Biochemist: The target is a translation elongation factor-like protein from the Microgenomates group, perhaps one domain of it. The binder is an antibody Fv, numbered sequentially along each chain.

Target: MAKEGKKVGIVTHFYDKLGVGIIKLEGPLKKGDHLRFEGHSTNFDQVVSEMQFDHKDIDSGAKGKEVGIKLDDKVREGDKVYLV

Starting design: VH: QVQLVQSGAEVKKPGSSVKVSCKASGGSFSMAGYSWVRQAPGQGLEWMGWILPNNGETNYAQKFQGRVIITADESSNTAYMELNSLKSEDTAVYYCAKLLPDRDDRENDDYIGFPAIWGQGTMVTVSS VL: DIVLTQTPLSLPVSLGDQASISCRSSQSLLDSNGNTYLHWYLQKPGQSPKLLIYKVSNRDSGVPDRFSGSGSGTDFTLKISRVEAEDLGVYFCSQSDRESRSTFGAGTKLELK

Here is the predicted structure of the unmutated complex.
């Protein structure tokens, strides 16, 4: 934990060919938010540029939803997601 | 929600080429794959190939290998299908379709989806 | 390539009838992960195909529950419990393989007697 941040979710899946990560939200998330992904072999930051729920483009996601996010790097199931 | 809007009808001569566009709106273009499927008049559906816009990877049906070029432009949210060396049997409506991944199976990372949301179609007529 | 054979090719009905359409594949569609990627589409006159059923039995969003899909292996069925006018058109079964390549049945035209 190199930087203070609020946990916003956990990665539940990654579609490798599509470059899309699925995140179960534990707090609200919106386009433009800055995220940190952390796990055993995962440590990177990125901005939420594209987000989907039920295959529809959305601007924000609520706690409890599984959202798809276009990711710049690979993540693994169980990786933690922080709002920074 | 997601809409795929294709370019207009075209009339072509044998031996020429056609390039059909498919613009996506209402959903992330780079988060999905896209297929091209054609339908000759009074006939069934024939899959031509797919593209992954995020990296440009393509997969073509054997029948069209060497004649079809599928491309994508992330900046304009548009997929393209170019068919070369046109023949009269290429007269058809050409559809683009957004692929829907398998939401219920998370162990199949190589499966990018099946045609779920279709464009309105583009009639291409090849006549001498 | 996997061949899908639909029967019948034409299905005349009266409104309110039950309808049943068969799709038979040239080889088993059960993949090594236990998935079966067999789908059904409806193409109404002058329109593009529209997804009805995916993975044998799952209705797409907004599809009425009078549509149901079933089957396994090589034999699959689409049923309509009570045909309405908006159900008229051509029904296609389709399969997608592990590389997301598709093949389609020849279609079944559902039409009024």
């Amino acid at each position: 934990m190199a930087k203070e941040g609020k946990k916003v979710g956990i990665v539940t899946h990654f579609y490798d060919k599509l470059g899309v990560g699925i995140i179960k939200l534990e707090g609200p998330l919106k386009k433009g938010d800055h995220l940190r992904f952390e796990g055993h072999s995962t440590n990177f930051d990125q901005v939420v540029s594209e987000m989907q729920f039920d295959h529809k483009d959305i601007d924000s996601g609520a706690k409890g939803k599984e959202v798809g996010i276009k990711l710049d790097d690979k993540v693994r199931e169980g990786d933690k997601v922080y709002l920074v | 929600q997601v809409q795929l809007v294709q370019s207009g009808a075209e009339v072509k001569k044998p031996g020429s080429s056609v390039k059909v566009s498919c613009k996506a709106s209402g959903g992330s273009f780079s988060m999905a794959g896209y297929s091209w499927v054609r339908q000759a008049p009074g006939q069934g559906l024939e899959w031509m190939g797919w593209i992954l816009p995020n990296n440009g990877e393509t997969n073509y049906a054997q029948k069209f290998q060497g004649r079809v070029i599928i491309t994508a432009d992330e900046s304009s949210n548009t997929a393209y299908m170019e068919l070369n060396s046109l023949k009269s049997e290429d007269t058809a409506v050409y559809y683009c379709a957004k692929l829907l991944p398998d939401r219920d199976d998370r162990e199949n990372d190589d499966y990018i989806g099946f045609p779920a949301i279709w464009g309105q179609g583009t009639m291409v007529t090849v006549s001498s | 390539d996997i061949v899908l054979t639909q029967t019948p090719l034409s299905l005349p009905v009266s409104l309110g009838d039950q309808a049943s359409i068969s799709c038979r594949s040239s080889q088993s569609l059960l993949d090594s992960n236990g998935n079966t990627y067999l789908h059904w589409y409806l193409q109404k006159p002058g329109q593009s195909p529209k997804l009805l059923i995916y993975k044998v039995s799952n209705r797409d969003s907004g599809v009425p529950d009078r549509f149901s899909g079933s089957g396994s292996g090589t034999d699959f069925t689409l049923k309509i419990s009570r045909v309405e006018a908006e159900d008229l058109g051509v029904y296609f079964c389709s399969q997608s393989d592990r590389e997301s390549r598709s093949t389609f049945g020849a279609g079944t035209k559902l039409e009024l007697k």

Structural biologist: All structures and outcomes here come from computation; none is measured. The modelled site combines target strands, including T12 to Y15, E50 to Q52 and E66 to K70, with the short D16-L18 helix and the H55-D57 loop. It offers acids (E50, D57, E66), lysines (K17, K70) and a few apolar or aromatic patches around Y15, V20 and I22. Most of the starting contacts come from VH.

Biochemist: Start in CDR-H1 with a double mutant, VH M31->E and A32->V. M31 lies against V20, E50, Q52, G68, I69 and K70 of the target, while A32 only grazes L18.

Structural biologist: It is strongly disfavored by the calculation, so the starting design stands. The model no longer places either new side chain with confidence, so there are no new contacts to read. Perhaps an acid at 31 sits poorly near the target's E50, but the pair doesn't separate the two changes.

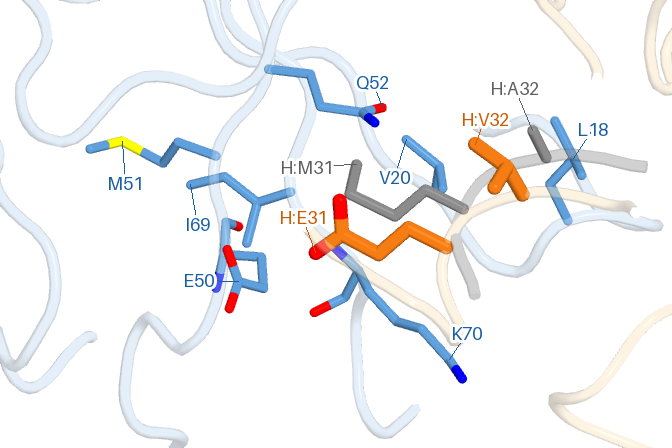
VH M31->E and A32->V, with the old side chains gray, the new ones orange and target residues including L18, E50, Q52 and K70 blue. In every panel, a dashed line is a polar contact in that particular model; the discussion ignores those that don't recur across predictions.

Biochemist: Next, CDR-H3: VH R106->Y alone. R106 makes a backbone H-bond to the target's H13.

Structural biologist: It comes out level in the prediction, and the change isn't carried forward. Y106 packs against H13 in place of that backbone H-bond, and VH R103 gains a backbone H-bond to Y15. One plausible reading is that the exchanged contacts roughly balance.

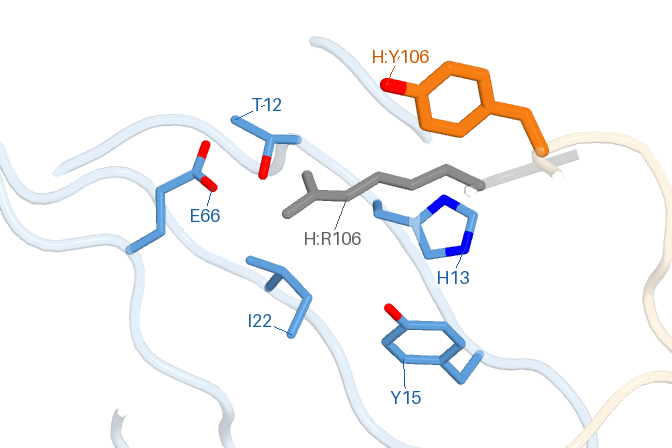
VH R106->Y beside target residues T12, H13, Y15, I22 and E66.

Biochemist: Now two CDR-H3 changes together, VH L100->Q and F114->W. L100 packs against H55 of the target; F114 has no steady target contact.

Structural biologist: This mutant ranks higher and becomes the best design so far, with both changes kept. Q100 still packs against H55 and adds an H-bond to it, as a polar side chain can. W114 has no steady contact either, and VH S28 gains an H-bond to D57. Q100 may help, but this mutant can't assign the credit.

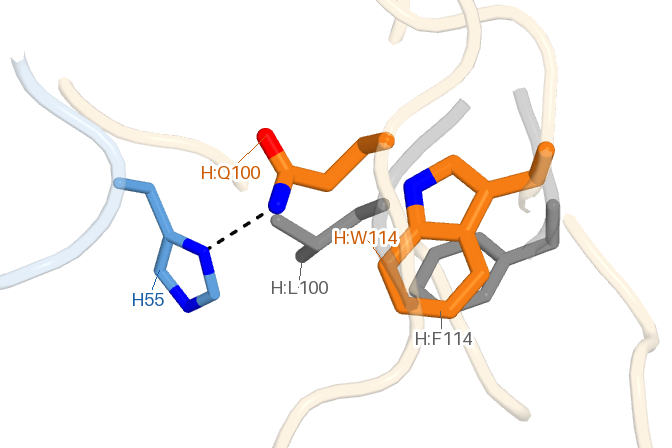
VH L100->Q and F114->W near target residue H55.

Biochemist: Take VH S30->A in CDR-H1 with E57->N in CDR-H2. S30 packs against the target's K70, and E57 forms a salt bridge with K17.

Structural biologist: The pair is disfavored by the calculation and dropped. A30 keeps the K70 contact, but N57 has no steady contact with the target. VH D110 picks up a salt bridge with K17, apparently without making up the difference. Losing the negative charge at 57 is a likely cause, though not an isolated one.

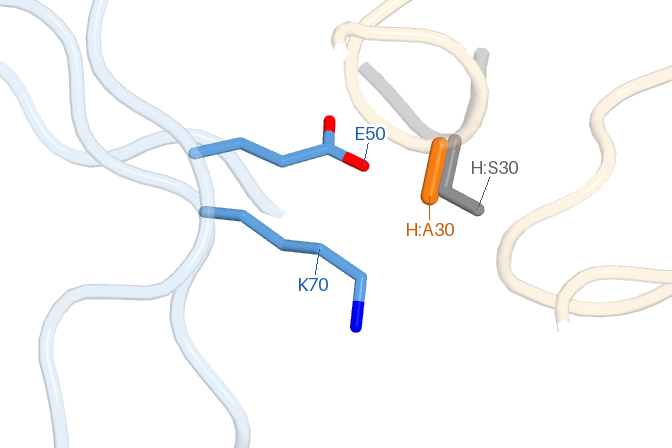
VH S30->A near target residues E50 and K70.

Biochemist: What about VH A32->R by itself? That puts a long, positively charged side chain where alanine just grazes L18.

Structural biologist: It ranks lower, so A32 stays. R32 reaches toward L18, Q52 and H55 but touches each only lightly. The bulk and charge may cost more than those weak contacts return, although the contacts alone don't settle it.

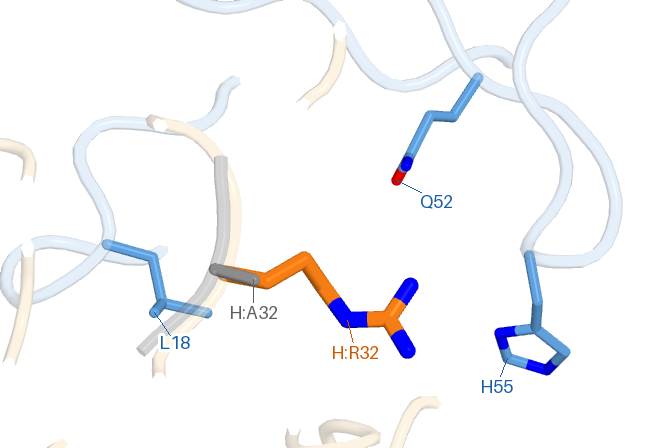
VH A32->R beside target residues L18, Q52 and H55.

Biochemist: Back to position 31, this time VH M31->W alone, a large aromatic in place of the flexible methionine.

Structural biologist: It falls far behind in the prediction, and M31 stays. The new side chain again has no confidently modelled placement. Tryptophan may simply be too bulky for the space methionine fills among V20, E50, Q52, G68, I69 and K70.

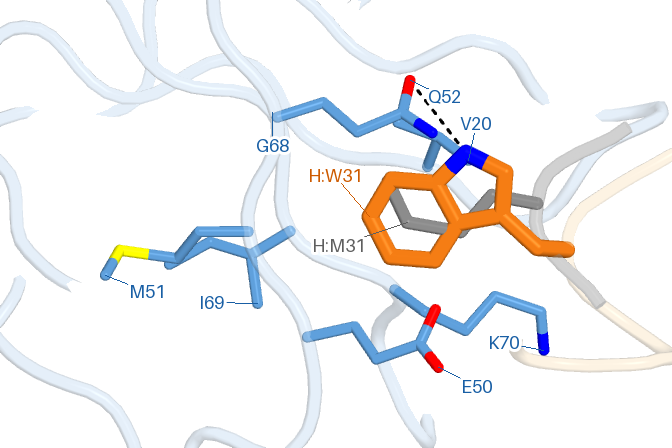
VH M31->W beside target residues including V20, E50, Q52, I69 and K70.

Biochemist: Two more in CDR-H3: VH R103->L and D105->E. In the best design so far, R103 makes a backbone H-bond to Y15, packs against Y15 and H55, and H-bonds to Q52 through its side chain. D105 only grazes Y15.

Structural biologist: This mutant is strongly favored by the calculation, and both changes are carried forward. L103 has backbone H-bonds to Y15 and H55, and its side chain packs against Y15 and I22. E105 makes a backbone H-bond to Y15. Elsewhere, VH N54 gains an H-bond to K70 while Q100 loses its H-bond to H55. An apolar leucine plausibly suits Y15 and I22 better than a charged arginine, but the two changes remain unseparated.

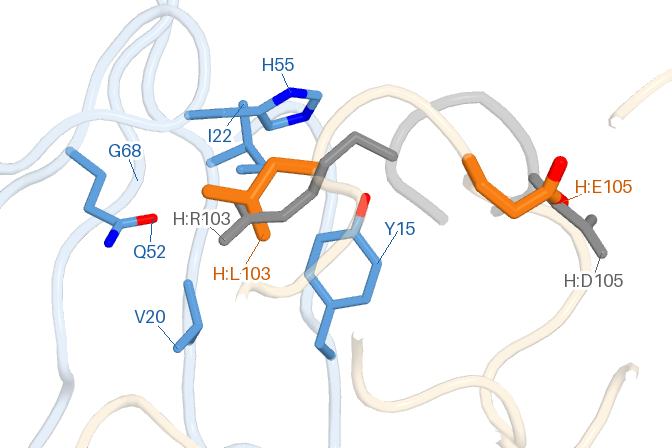
VH R103->L and D105->E near target residues including Y15, I22, Q52 and H55.

Biochemist: Now VH S30->H alone. S30 currently H-bonds to E50 through its side chain and to K70 through its backbone.

Structural biologist: It comes out ahead, and H30 joins the best design so far. H30 H-bonds to E50 through both side chain and backbone, and packs against E50 and K70. VH K98 also gains a salt bridge with D57, while M31 gives up packing on G68 and I69. The likely advantage is size: histidine can H-bond as serine does, yet offers more surface for packing.

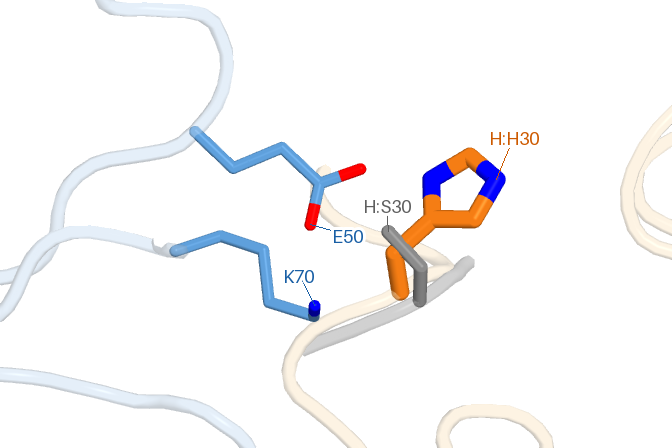
VH S30->H beside target residues E50 and K70.

Biochemist: Try VH D104->Y and D109->M, both in CDR-H3. D104 grazes Y15 and H55; D109 H-bonds to H13.

Structural biologist: The pair ranks lower and is set aside, even though Y104 gains contacts: a backbone H-bond to Y15, side-chain H-bonds to the backbone of D54 and E66, and packing on H55. M109 packs against H13 and Y15 but loses the H-bond to H13, and L103 shifts off Y15. Swapping a polar partner of H13 for an apolar one may hurt, but the cause isn't isolated.

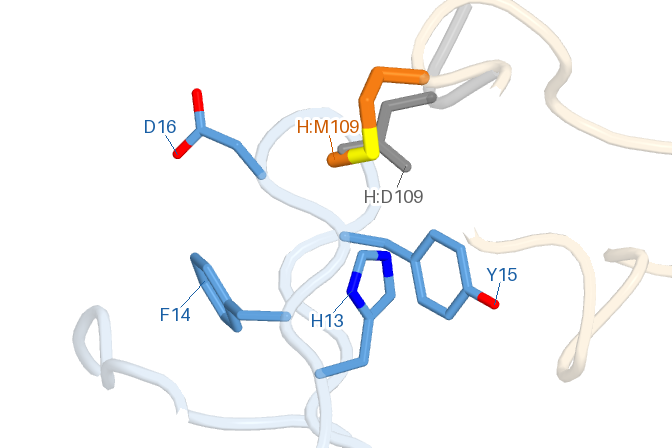
VH D109->M beside target residues H13, F14, Y15 and D16.

Biochemist: VH R106->Y again, now in changed surroundings. Here R106 H-bonds to T12, packs against H13 and forms a salt bridge with E66.

Structural biologist: It again ranks about equal, and R106 is retained. Y106 packs against H13, Y15 and I22 and H-bonds to E66. Tyrosine's aromatic surface and polar group probably compensate for the lost charge pairing.

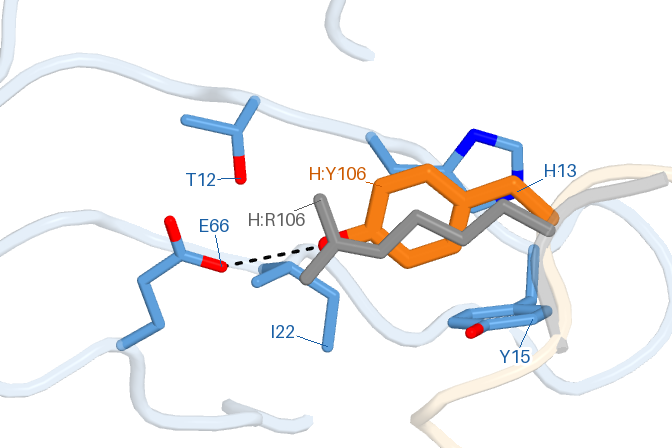
VH R106->Y in the later design, beside target residues T12, H13, Y15, I22 and E66.

Biochemist: Next, VH S28->G in CDR-H1 with L103->M in CDR-H3. S28 packs against E50 and H-bonds to D57 through both side chain and backbone.

Structural biologist: This mutant drops far behind in the prediction, and neither change is kept. G28 merely grazes E50, and both H-bonds to D57 are gone. M103 keeps its backbone H-bonds and its Y15 packing but trades I22 for H55. Glycine has no side chain to replace serine's polar contact, which may explain much of the drop; the share due to M103 is unknown.

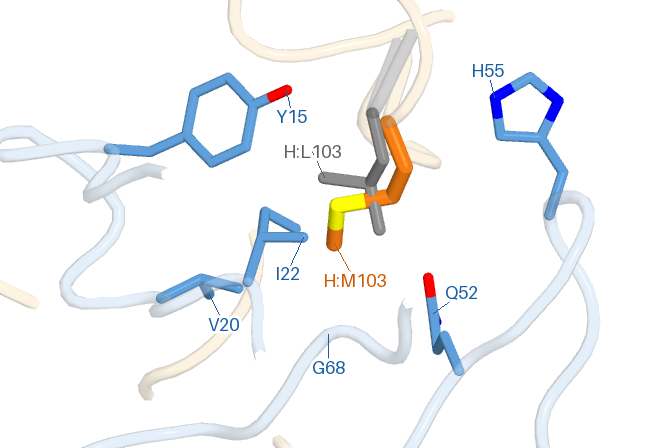
VH L103->M near target residues including Y15, I22, Q52 and H55.

Biochemist: One change in each chain: VH H30->V and VL S61->N. H30 contacts E50 and K70; S61, in CDR-L2, grazes K56.

Structural biologist: The pair is disfavored by the calculation and not adopted. V30 still packs against K70 but loses every contact with E50, and VH F29 and M31 lose their backbone H-bonds to E50. N61 does pack on K56. Valine's side chain can't H-bond, which is a probable weakness beside an acid, though the changes were paired.

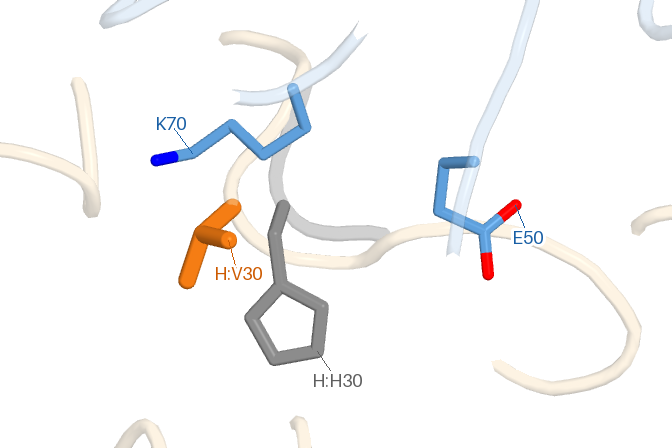
VH H30->V beside target residues E50 and K70.

Biochemist: Now VH Q100->Y with R106->T. Q100 currently H-bonds to Q52 and packs against H55.

Structural biologist: It ranks far lower, so Q100 and R106 remain. Y100 keeps H55 but not the Q52 H-bond. T106 keeps only H13, losing T12 and E66. Threonine is probably too short to do what arginine or tyrosine does at 106, but position 100 may contribute as well.

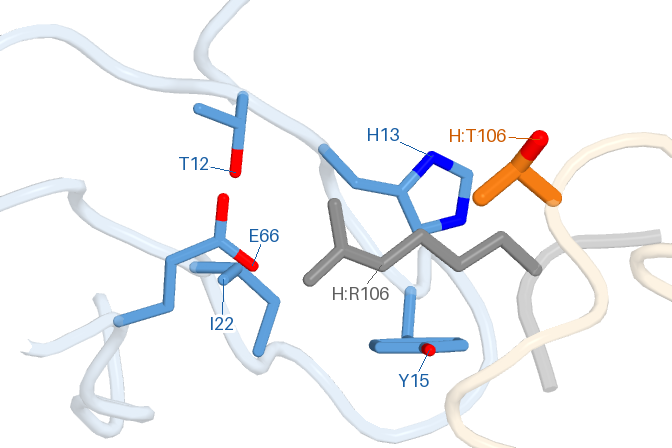
VH R106->T beside target residues T12, H13, Y15, I22 and E66.

Biochemist: VH Q100->M alone, then: similar length, but no amide.

Structural biologist: It comes out behind, and Q100 stays. M100 still packs against H55 but loses the H-bond to Q52. L103 also loses its backbone H-bond to H55. With a single change, the result points to the value of a polar side chain at 100.

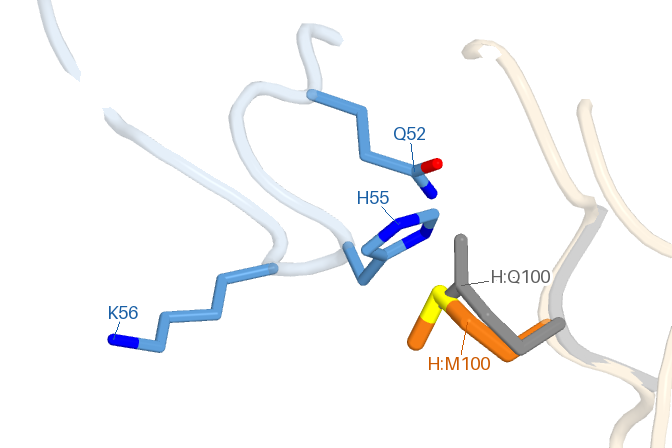
VH Q100->M beside target residues Q52, H55 and K56.

Biochemist: And VH Q100->F with W114->F? W114 now packs against H55.

Structural biologist: That is strongly disfavored by the calculation, and both changes are rejected. F100 packs against H55 and K56 without the Q52 H-bond, and F114 still packs on H55. The missing polar contact at 100 again fits the result, though the smaller aromatic at 114 could also matter.

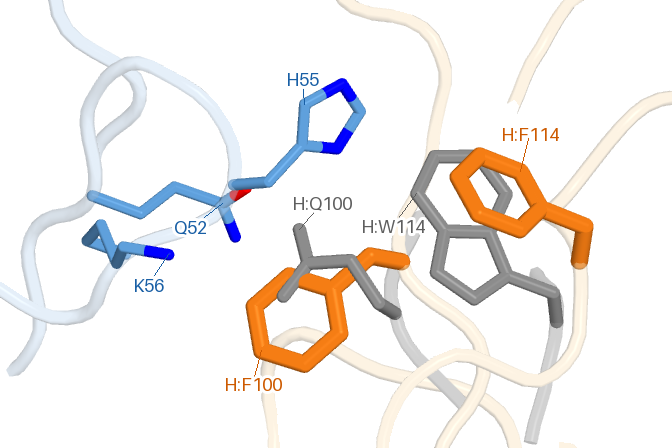
VH Q100->F and W114->F beside target residues Q52, H55 and K56.

Biochemist: So which design finishes on top?

Structural biologist: The one carrying VH S30->H, L100->Q, R103->L, D105->E and F114->W. It ranks far higher than the starting design, and its interface is modelled with confidence.

Final design: VH: QVQLVQSGAEVKKPGSSVKVSCKASGGSFHMAGYSWVRQAPGQGLEWMGWILPNNGETNYAQKFQGRVIITADESSNTAYMELNSLKSEDTAVYYCAKLQPDLDERENDDYIGWPAIWGQGTMVTVSS VL: DIVLTQTPLSLPVSLGDQASISCRSSQSLLDSNGNTYLHWYLQKPGQSPKLLIYKVSNRDSGVPDRFSGSGSGTDFTLKISRVEAEDLGVYFCSQSDRESRSTFGAGTKLELK

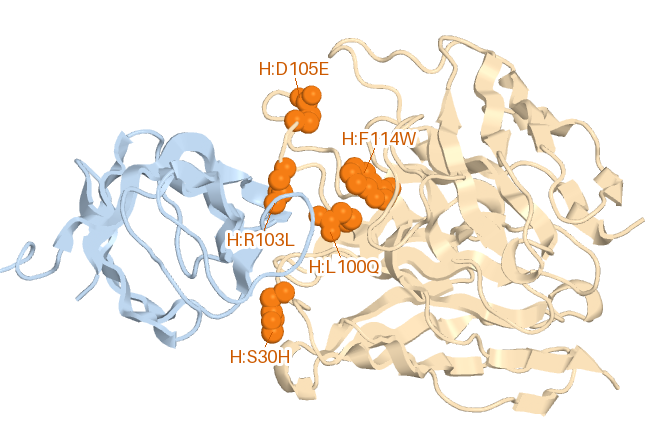
The whole final complex, with the target pale blue, the binder pale orange and the side chains that differ from the start shown as orange spheres.

Biochemist: What does this target want from a binder?

Structural biologist: The predictions favor a VH-led interface. In CDR-H1, keep methionine at 31: tryptophan alone fares far worse, as does glutamate paired with A32->V. Keep 32 small, since arginine there ranks lower. At 30, histidine suits E50 and K70 better than serine; valine looks poor, with the doubt of a paired test. A polar serine at 28 is a sensible choice near D57, though glycine was never tried alone.

Biochemist: And CDR-H2 and CDR-H3?

Structural biologist: An acid at 57 matches K17, though its loss was tested only in a pair. At 100, glutamine is favored for combining an H-bond with packing near Q52 and H55; methionine alone ranks lower, and the aromatic swaps, both in pairs, fare far worse. Leucine at 103 suits Y15 and I22, but its benefit isn't separated from E105. At 106, arginine and tyrosine are interchangeable in the prediction, while a short threonine is a risk. Be cautious about replacing D109, which H-bonds to H13, or W114, which packs on H55. Above all, avoid trading a polar contact for apolar packing alone: more contacts don't guarantee a better predicted binder.